The surface this nanobody covered on its target, a DinB family protein from a Leptospiraceae bacterium, was a patch of loops and adjoining helices where proline and aromatic side chains sat among polar ones. All structures and binding changes here came from computation, and none was observed experimentally.

Target: MINVILLGHGRLTEYGAKLIADLSEEQMIAEPAPNMNHPAWVFSHLNAYLPIFQQLMKGEAFDDPKDHPFGMQSSPQSDRSIYPSKSEILETYTEGNKAAAELLKSLGVEALQKPVQLERWKTTMPDSGSALGYLMLAHHGTHLGQISAWRRALGLPSV

Starting nanobody: QVQLVESGGGLVQAGGSLRLSCTASGRTSGILLMAWFRQAPGKEREFLATVRWKGDATYYMDSVKGRFTISRDKGKNTVYLQMDSLKPEDTAVYYCTALLLKLFRWSYWGQGTQVTVSS

A model of the two together, with the target as the first chain:
Amino acid sequence: MINVILLGHGRLTEYGAKLIADLSEEQMIAEPAPNMNHPAWVFSHLNAYLPIFQQLMKGEAFDDPKDHPFGMQSSPQSDRSIYPSKSEILETYTEGNKAAAELLKSLGVEALQKPVQLERWKTTMPDSGSALGYLMLAHHGTHLGQISAWRRALGLPSV
Amino acid sequence: QVQLVESGGGLVQAGGSLRLSCTASGRTSGILLMAWFRQAPGKEREFLATVRWKGDATYYMDSVKGRFTISRDKGKNTVYLQMDSLKPEDTAVYYCTALLLKLFRWSYWGQGTQVTVSS
Repeated sequence: MINVILLGHGRLTEYGAKLIADLSEEQMIAEPAPNMNHPAWVFSHLNAYLPIFQQLMKGEAFDDPKDHPFGMQSSPQSDRSIYPSKSEILETYTEGNKAAAELLKSLGVEALQKPVQLERWKTTMPDSGSALGYLMLAHHGTHLGQISAWRRALGLPSV
Repeated sequence: QVQLVESGGGLVQAGGSLRLSCTASGRTSGILLMAWFRQAPGKEREFLATVRWKGDATYYMDSVKGRFTISRDKGKNTVYLQMDSLKPEDTAVYYCTALLLKLFRWSYWGQGTQVTVSS
């Protein structure tokens, strides 16, 4: 189980970094179609879960993602200035995902067997393994797929 | 290593206005966003609005959009919440908080300031 998560998450993290590597600051918020999720929002949104990965592995309480300005109730904003710079977003993404993988490897299977401390998740994601598997793989990959499509809509090459 | 102090709370009649202040001290260079939350009696703390620490960009939850305005004073390390058209439902303890870029979560909290809106 651990190796499956680590492989998939590692491949996604490498792919995610490549998806925005060639973008300018202006391109980070480009909308080639109405209401399309743009990279500044997508990667800030993914980064909002990075501290939650650490807290899930340790069985700790964490801030509800609905209360993060780039969390589950947020939407893409046209004002570039609300977002960190591209280099800040990419550094947080790369370092935070690397730290999550290192902690998971260090703790082992016990990290996947913690109770989830957020009440509204307990019926759908009752343990840390279910939450981490969903967030690190499925949620992560879904959002990267949105940026892959966004690149095509903007006329950028595949990575 | 960041200290936050709220002020400006009090008692106000419905329809009235208040302006809250939050002053940050200590190592403030790592702050990405400042925000206001509130907690009504018996309820969970809820996010209201945020502003960039270095800039004017803001974001509001729908529940307060159009009635509350978050702003900052560049020279005083201070963030404000202007609250207009207050309702009894706005009665709560209001908290200031800071989101650090490196942690990417709300990392420091003030002690809170009470706002009471009478009908």

Numbering is sequential along each chain rather than by an antibody scheme, and all mutations were in the binder.

The first step was T58N in CDR2, where threonine only grazed target Ile82. With T58N, the binder likely ranked above the starting design, and the mutation was kept. Asn58 also only grazed Ile82, but binder Phe47 and Tyr59 gained packing on target Pro69, and binder Leu33 on target Phe70, suggesting an indirect benefit.

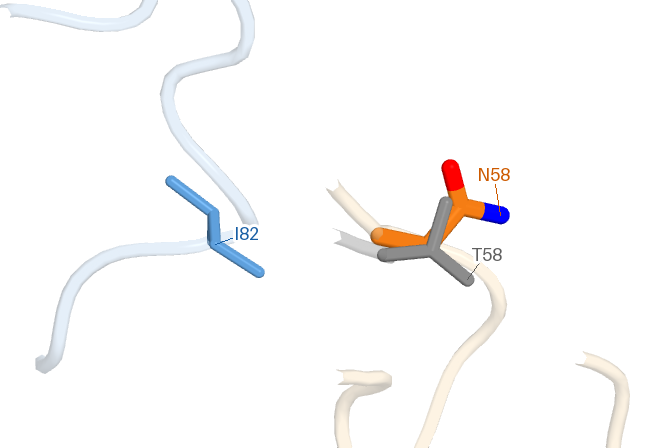
T58N beside target Ile82, with the old side chain gray, the new one orange and target residues blue. Dashes in these pictures mark polar contacts in a single prediction; the text counts only contacts that most of the models share.

Next came A57N+N58T, replacing an alanine packed against target Ser81 and Ile82 and restoring the neighboring threonine. Against the target, this variant was predicted to perform far worse than the best design so far. It could not be placed reliably, so no contacts explained the loss.

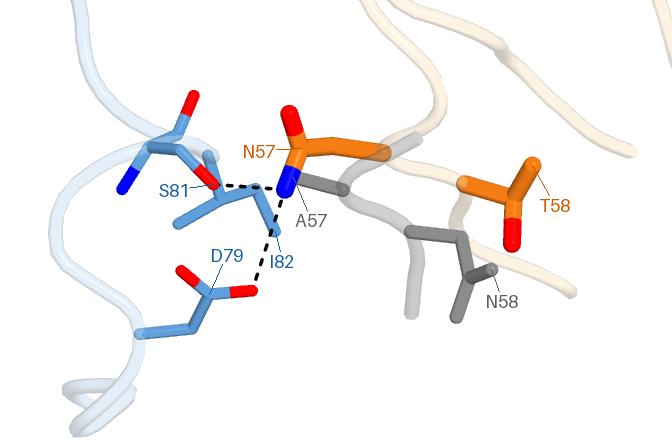
A57N+N58T with target Asp79, Ser81 and Ile82.

Y59Q removed a CDR2 tyrosine that hydrogen-bonded to the backbone of target Pro69 and packed on Pro69, Gln77 and Ile82. The binder bearing Y59Q underperformed the best design so far in the prediction. Glutamine only brushed those residues, probably a poor substitute here for the broad ring.

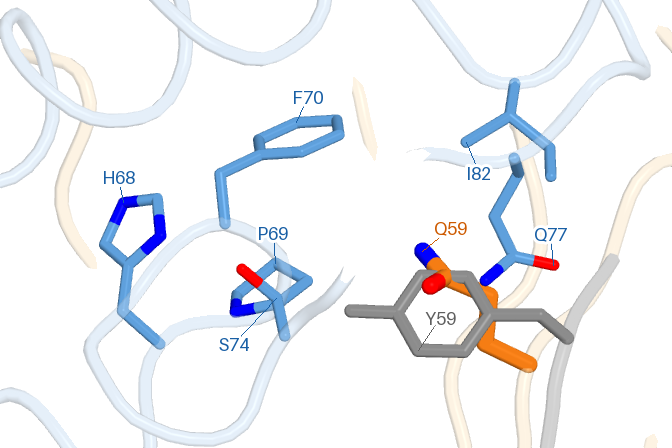
Y59Q with target Pro69, Gln77 and Ile82.

Y59R swapped the same tyrosine for a long, charged side chain. Versus the best design so far, it was predicted to bind far worse. Arginine kept the hydrogen bond to target Pro69 but none of the packing, so that bond alone seemed insufficient.

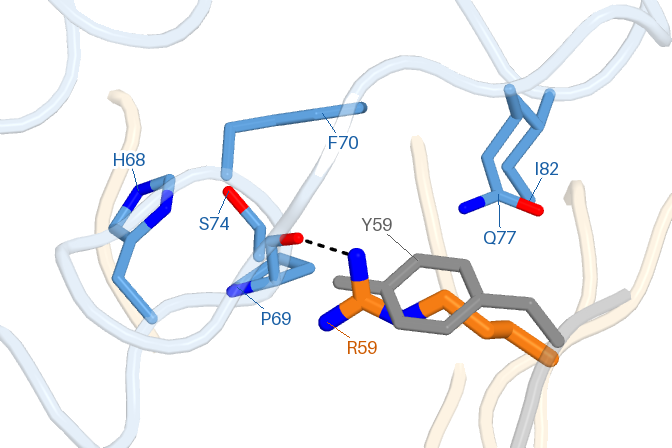
Y59R with target Pro69, Gln77 and Ile82.

In CDR3, L99Q+R105Y changed a leucine resting on target His68 and Pro69 and an arginine resting on target Pro51. The computed binding result was a large loss relative to the best design so far. No dependable complex emerged, and neither mutation could be singled out.

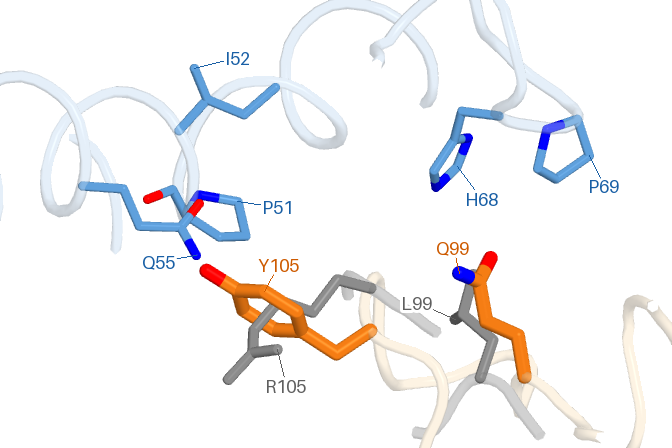
L99Q+R105Y with target Pro51, His68 and Pro69.

Y59S shrank the tyrosine spanning target Pro69, Gln77 and Ile82 to a serine. Judged against the best design so far, it conferred greatly diminished predicted binding. Serine hydrogen-bonded to target Gln77 but was presumably too short to replace the ring's packing.

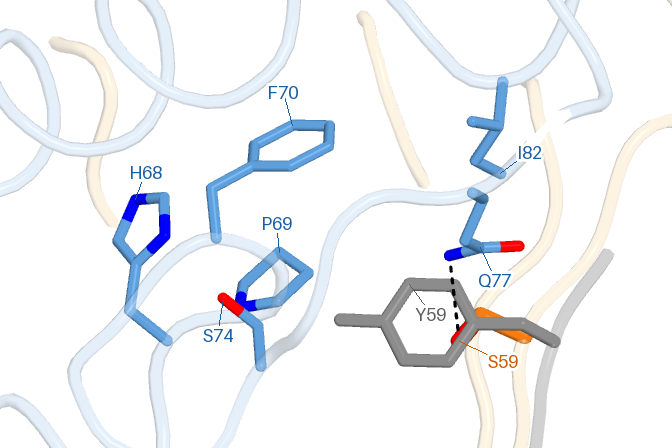
Y59S with target Pro69, Gln77 and Ile82.

Y59G+L103R removed that side chain entirely and replaced a CDR3 leucine that skimmed target Pro51. With this pair, the binder likely ranked far below the best design so far. Gly59 made no stable contact and Arg103 still only skimmed Pro51. Lost tyrosine packing was a plausible cause, though the arginine may have contributed.

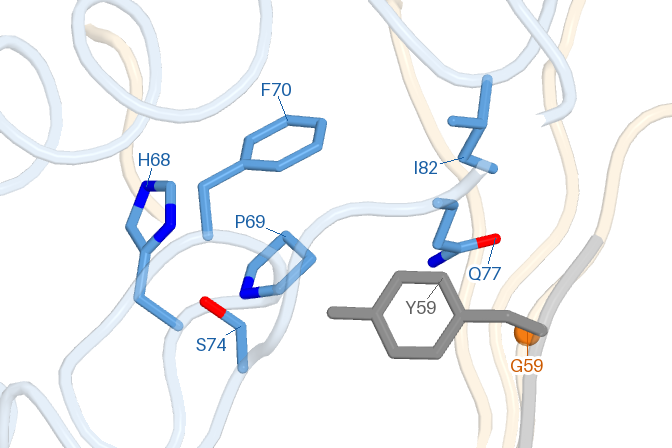
Y59G with target Pro69, Gln77 and Ile82.

R52S+F104Y altered two well-connected binder residues. Arg52 in CDR2 hydrogen-bonded to the backbone of target Ser81 and Tyr83 and packed on Ile82. Phe104 in CDR3 nestled among target Ser44, Asn47, Ala48, His68 and Phe70, with a backbone hydrogen bond to His68. This variant was predicted to perform far worse than the best design so far. Its placement was uncertain; serine's short reach or tyrosine's extra hydroxyl could have been responsible.

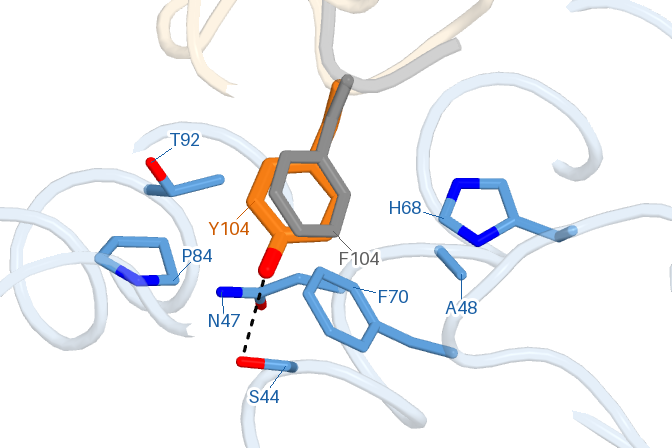
F104Y with target Ser44, Asn47, Ala48, His68 and Phe70.

T50Y+Y59I changed a CDR2 threonine lightly touching target Pro69 and Ile82, along with the tyrosine that packed on both. The binder bearing them underperformed the best design so far in the model. Tyr50 packed on target Pro69 and Ile59 on target Gln77 and Ile82, but the hydrogen bond to Pro69 vanished and binder Phe37 left target Asp67. The redistributed bulk apparently fitted less well.

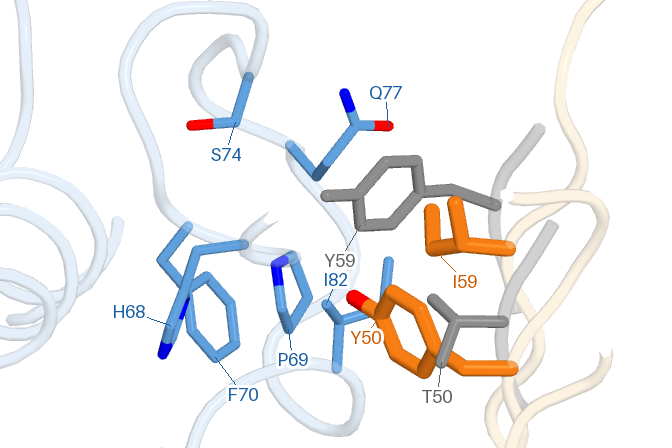
T50Y+Y59I with target Pro69, Gln77 and Ile82.

L32F+L33F enlarged two CDR1 leucines, the first lying on target Pro84 and the second on target Pro69 and Phe70. Versus the best design so far, the pair was predicted to bind better, and both were carried forward. Phe32 additionally reached target Tyr83, and Phe33 target Ile82. The wider rings probably covered these nonpolar side chains more fully, although their separate contributions were unknown. Meanwhile, binder Thr50 settled onto target Pro69, binder Tyr59 came off it, and binder Arg52 lost its bond to target Tyr83.

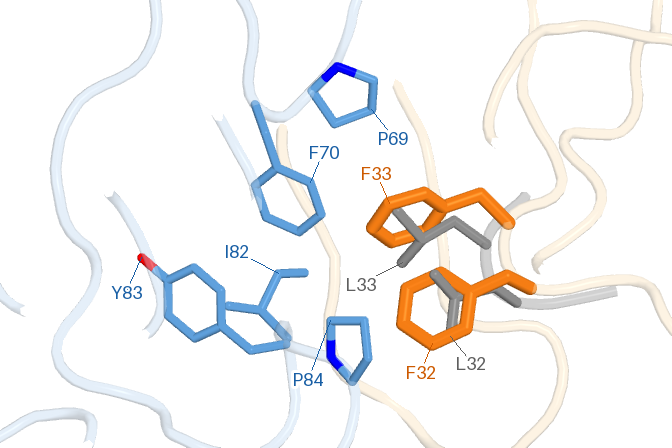
L32F+L33F with target Pro69, Phe70, Ile82, Tyr83 and Pro84.

F33L+A57N changed the ring spanning target Pro69, Phe70 and Ile82, plus the alanine against target Ser81 and Ile82. The computed result was a large loss in binding relative to the best design so far. Leu33 held only Pro69, and Asn57 had no lasting contact. Binder Tyr60 picked up target Pro69 and Ile82, hinting that CDR2 had shifted.

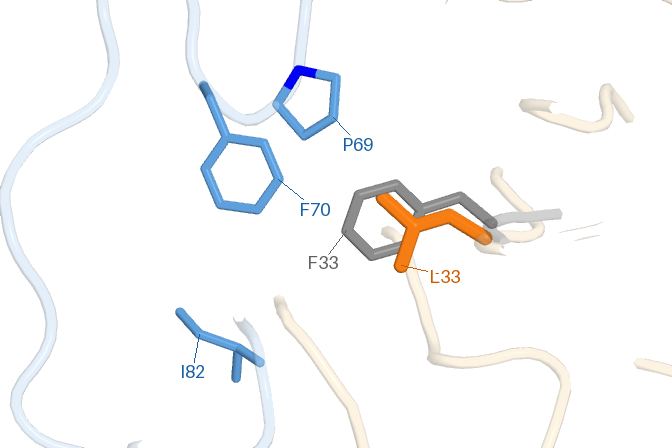
F33L with target Pro69, Phe70 and Ile82.

L99M+L101Q replaced two CDR3 leucines, one now packing only on target His68 and the other on target Pro84 and Glu88. Judged against the best design so far, it conferred diminished predicted binding. Met99 added Pro69, while Gln101 traded its packing for a hydrogen bond to Glu88. Such a bond competes with water and may not have repaid the lost nonpolar contact.

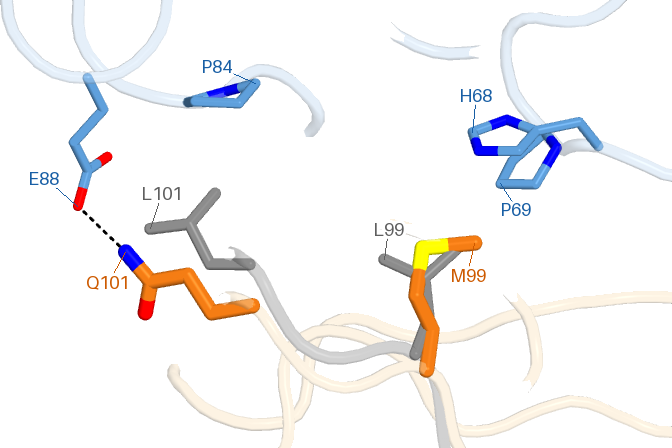
L99M+L101Q with target His68, Pro69, Pro84 and Glu88.

A57M lengthened the alanine tucked against target Ser81 and Ile82. With A57M, the binder likely ranked far below the best design so far. Methionine left both for target Asp79, suggesting little room for a larger side chain, as both variants containing Asn57 had also hinted.

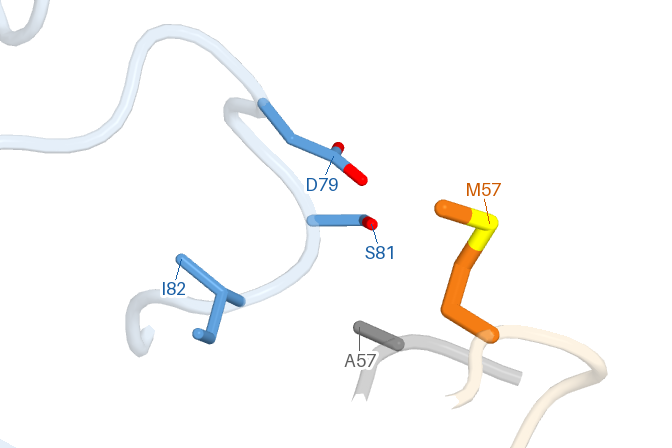
A57M with target Asp79, Ser81 and Ile82.

S107T changed a CDR3 serine with no regular target contact. This variant was predicted to perform about on par with the best design so far and was not kept. Threonine likewise stayed clear of the target, which probably explained the indifference.

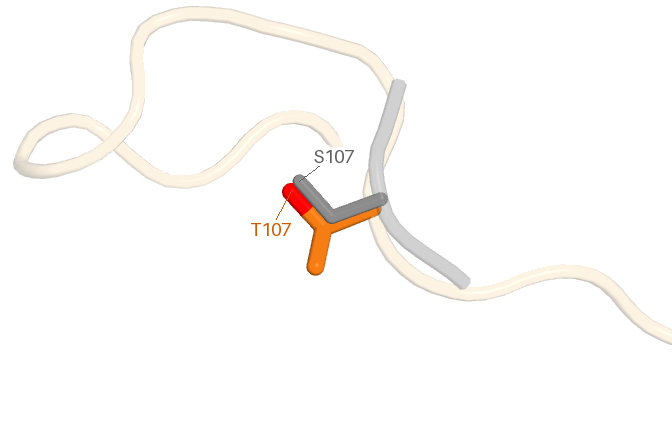
S107T, with no target residue near enough to be drawn.

Y59Q+S107T paired that mutation with replacement of binder Tyr59, which by now only brushed target Gln73. The binder bearing both outperformed the best design so far in the prediction, and both were kept. Gln59 packed on target Pro69 and hydrogen-bonded to its backbone, while Thr107 remained out of contact. Since S107T alone had been neutral, glutamine probably supplied the gain. Earlier, Y59Q had removed a well-seated ring; after the CDR1 mutations, it replaced a nearly idle one.

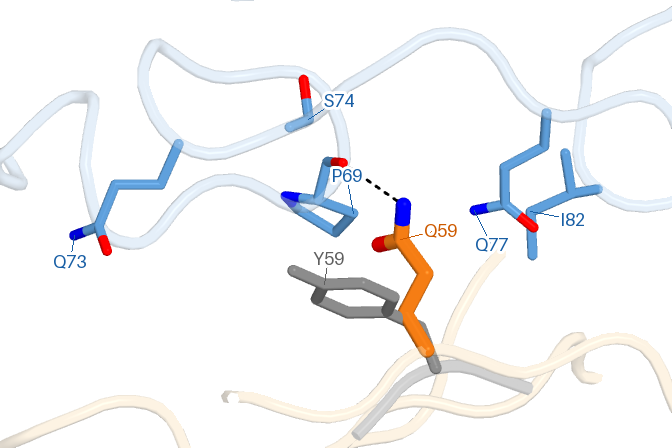
Y59Q with target Pro69, Gln73, Gln77 and Ile82.

F33L+Q59N shortened the ring on target Pro69, Phe70 and Ile82 and the glutamine bonded to Pro69. Versus the best design so far, it was predicted to bind far worse. Leu33 again retained only Pro69, while Asn59 lost the hydrogen bond and merely grazed target Gln77 and Ile82. Both side chains seemed to lack reach.

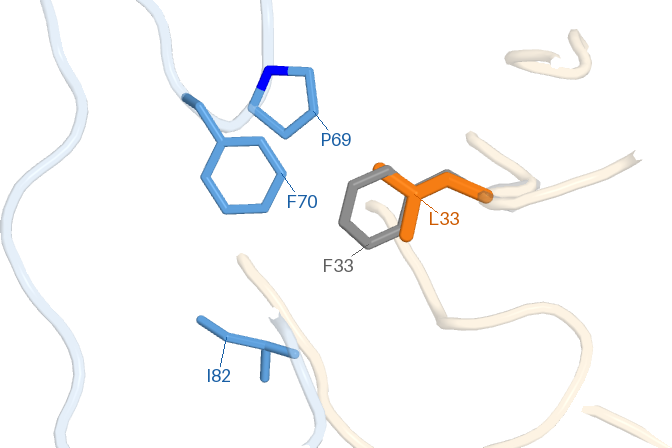
F33L with target Pro69, Phe70 and Ile82.

The best design overall carried L32F+L33F+T58N+Y59Q+S107T. It had a confidently modelled interface and was predicted to bind far better than the start.

Final nanobody: QVQLVESGGGLVQAGGSLRLSCTASGRTSGIFFMAWFRQAPGKEREFLATVRWKGDANQYMDSVKGRFTISRDKGKNTVYLQMDSLKPEDTAVYYCTALLLKLFRWTYWGQGTQVTVSS

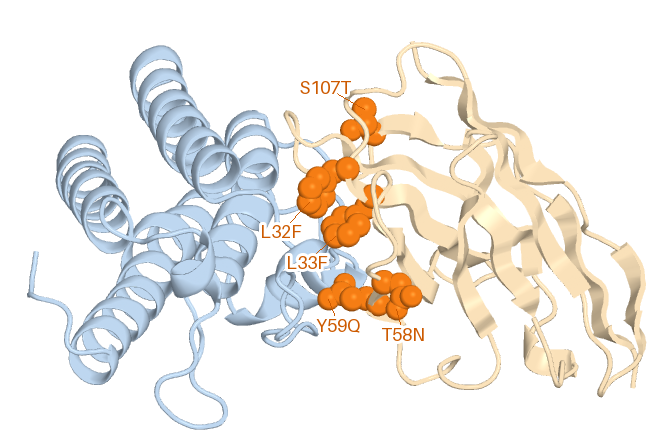
The whole final complex, with the target pale blue, the binder pale orange and side chains differing from the start as orange spheres.

The predictions favored broad nonpolar coverage of two target stretches, Asp67 to Phe70 and Ser81 to Pro84, backed by hydrogen bonds to their backbone. On the binder, that meant phenylalanines at 32 and 33, a small alanine at 57, asparagine at 58, and a residue at 59 able both to pack on and bond to target Pro69: tyrosine with the original CDR1, glutamine with the aromatic one. Binder Arg52, Leu99, Leu101, Phe104 and Arg105 also carried the interface, though they were changed only in pairs, while Phe37, Phe47 and Trp106 held target Asp67 and were never varied. The predictions disfavored enlarging position 57, putting arginine or short side chains at 59, and combinations that returned 33 to leucine or made the contacting CDR3 leucines polar.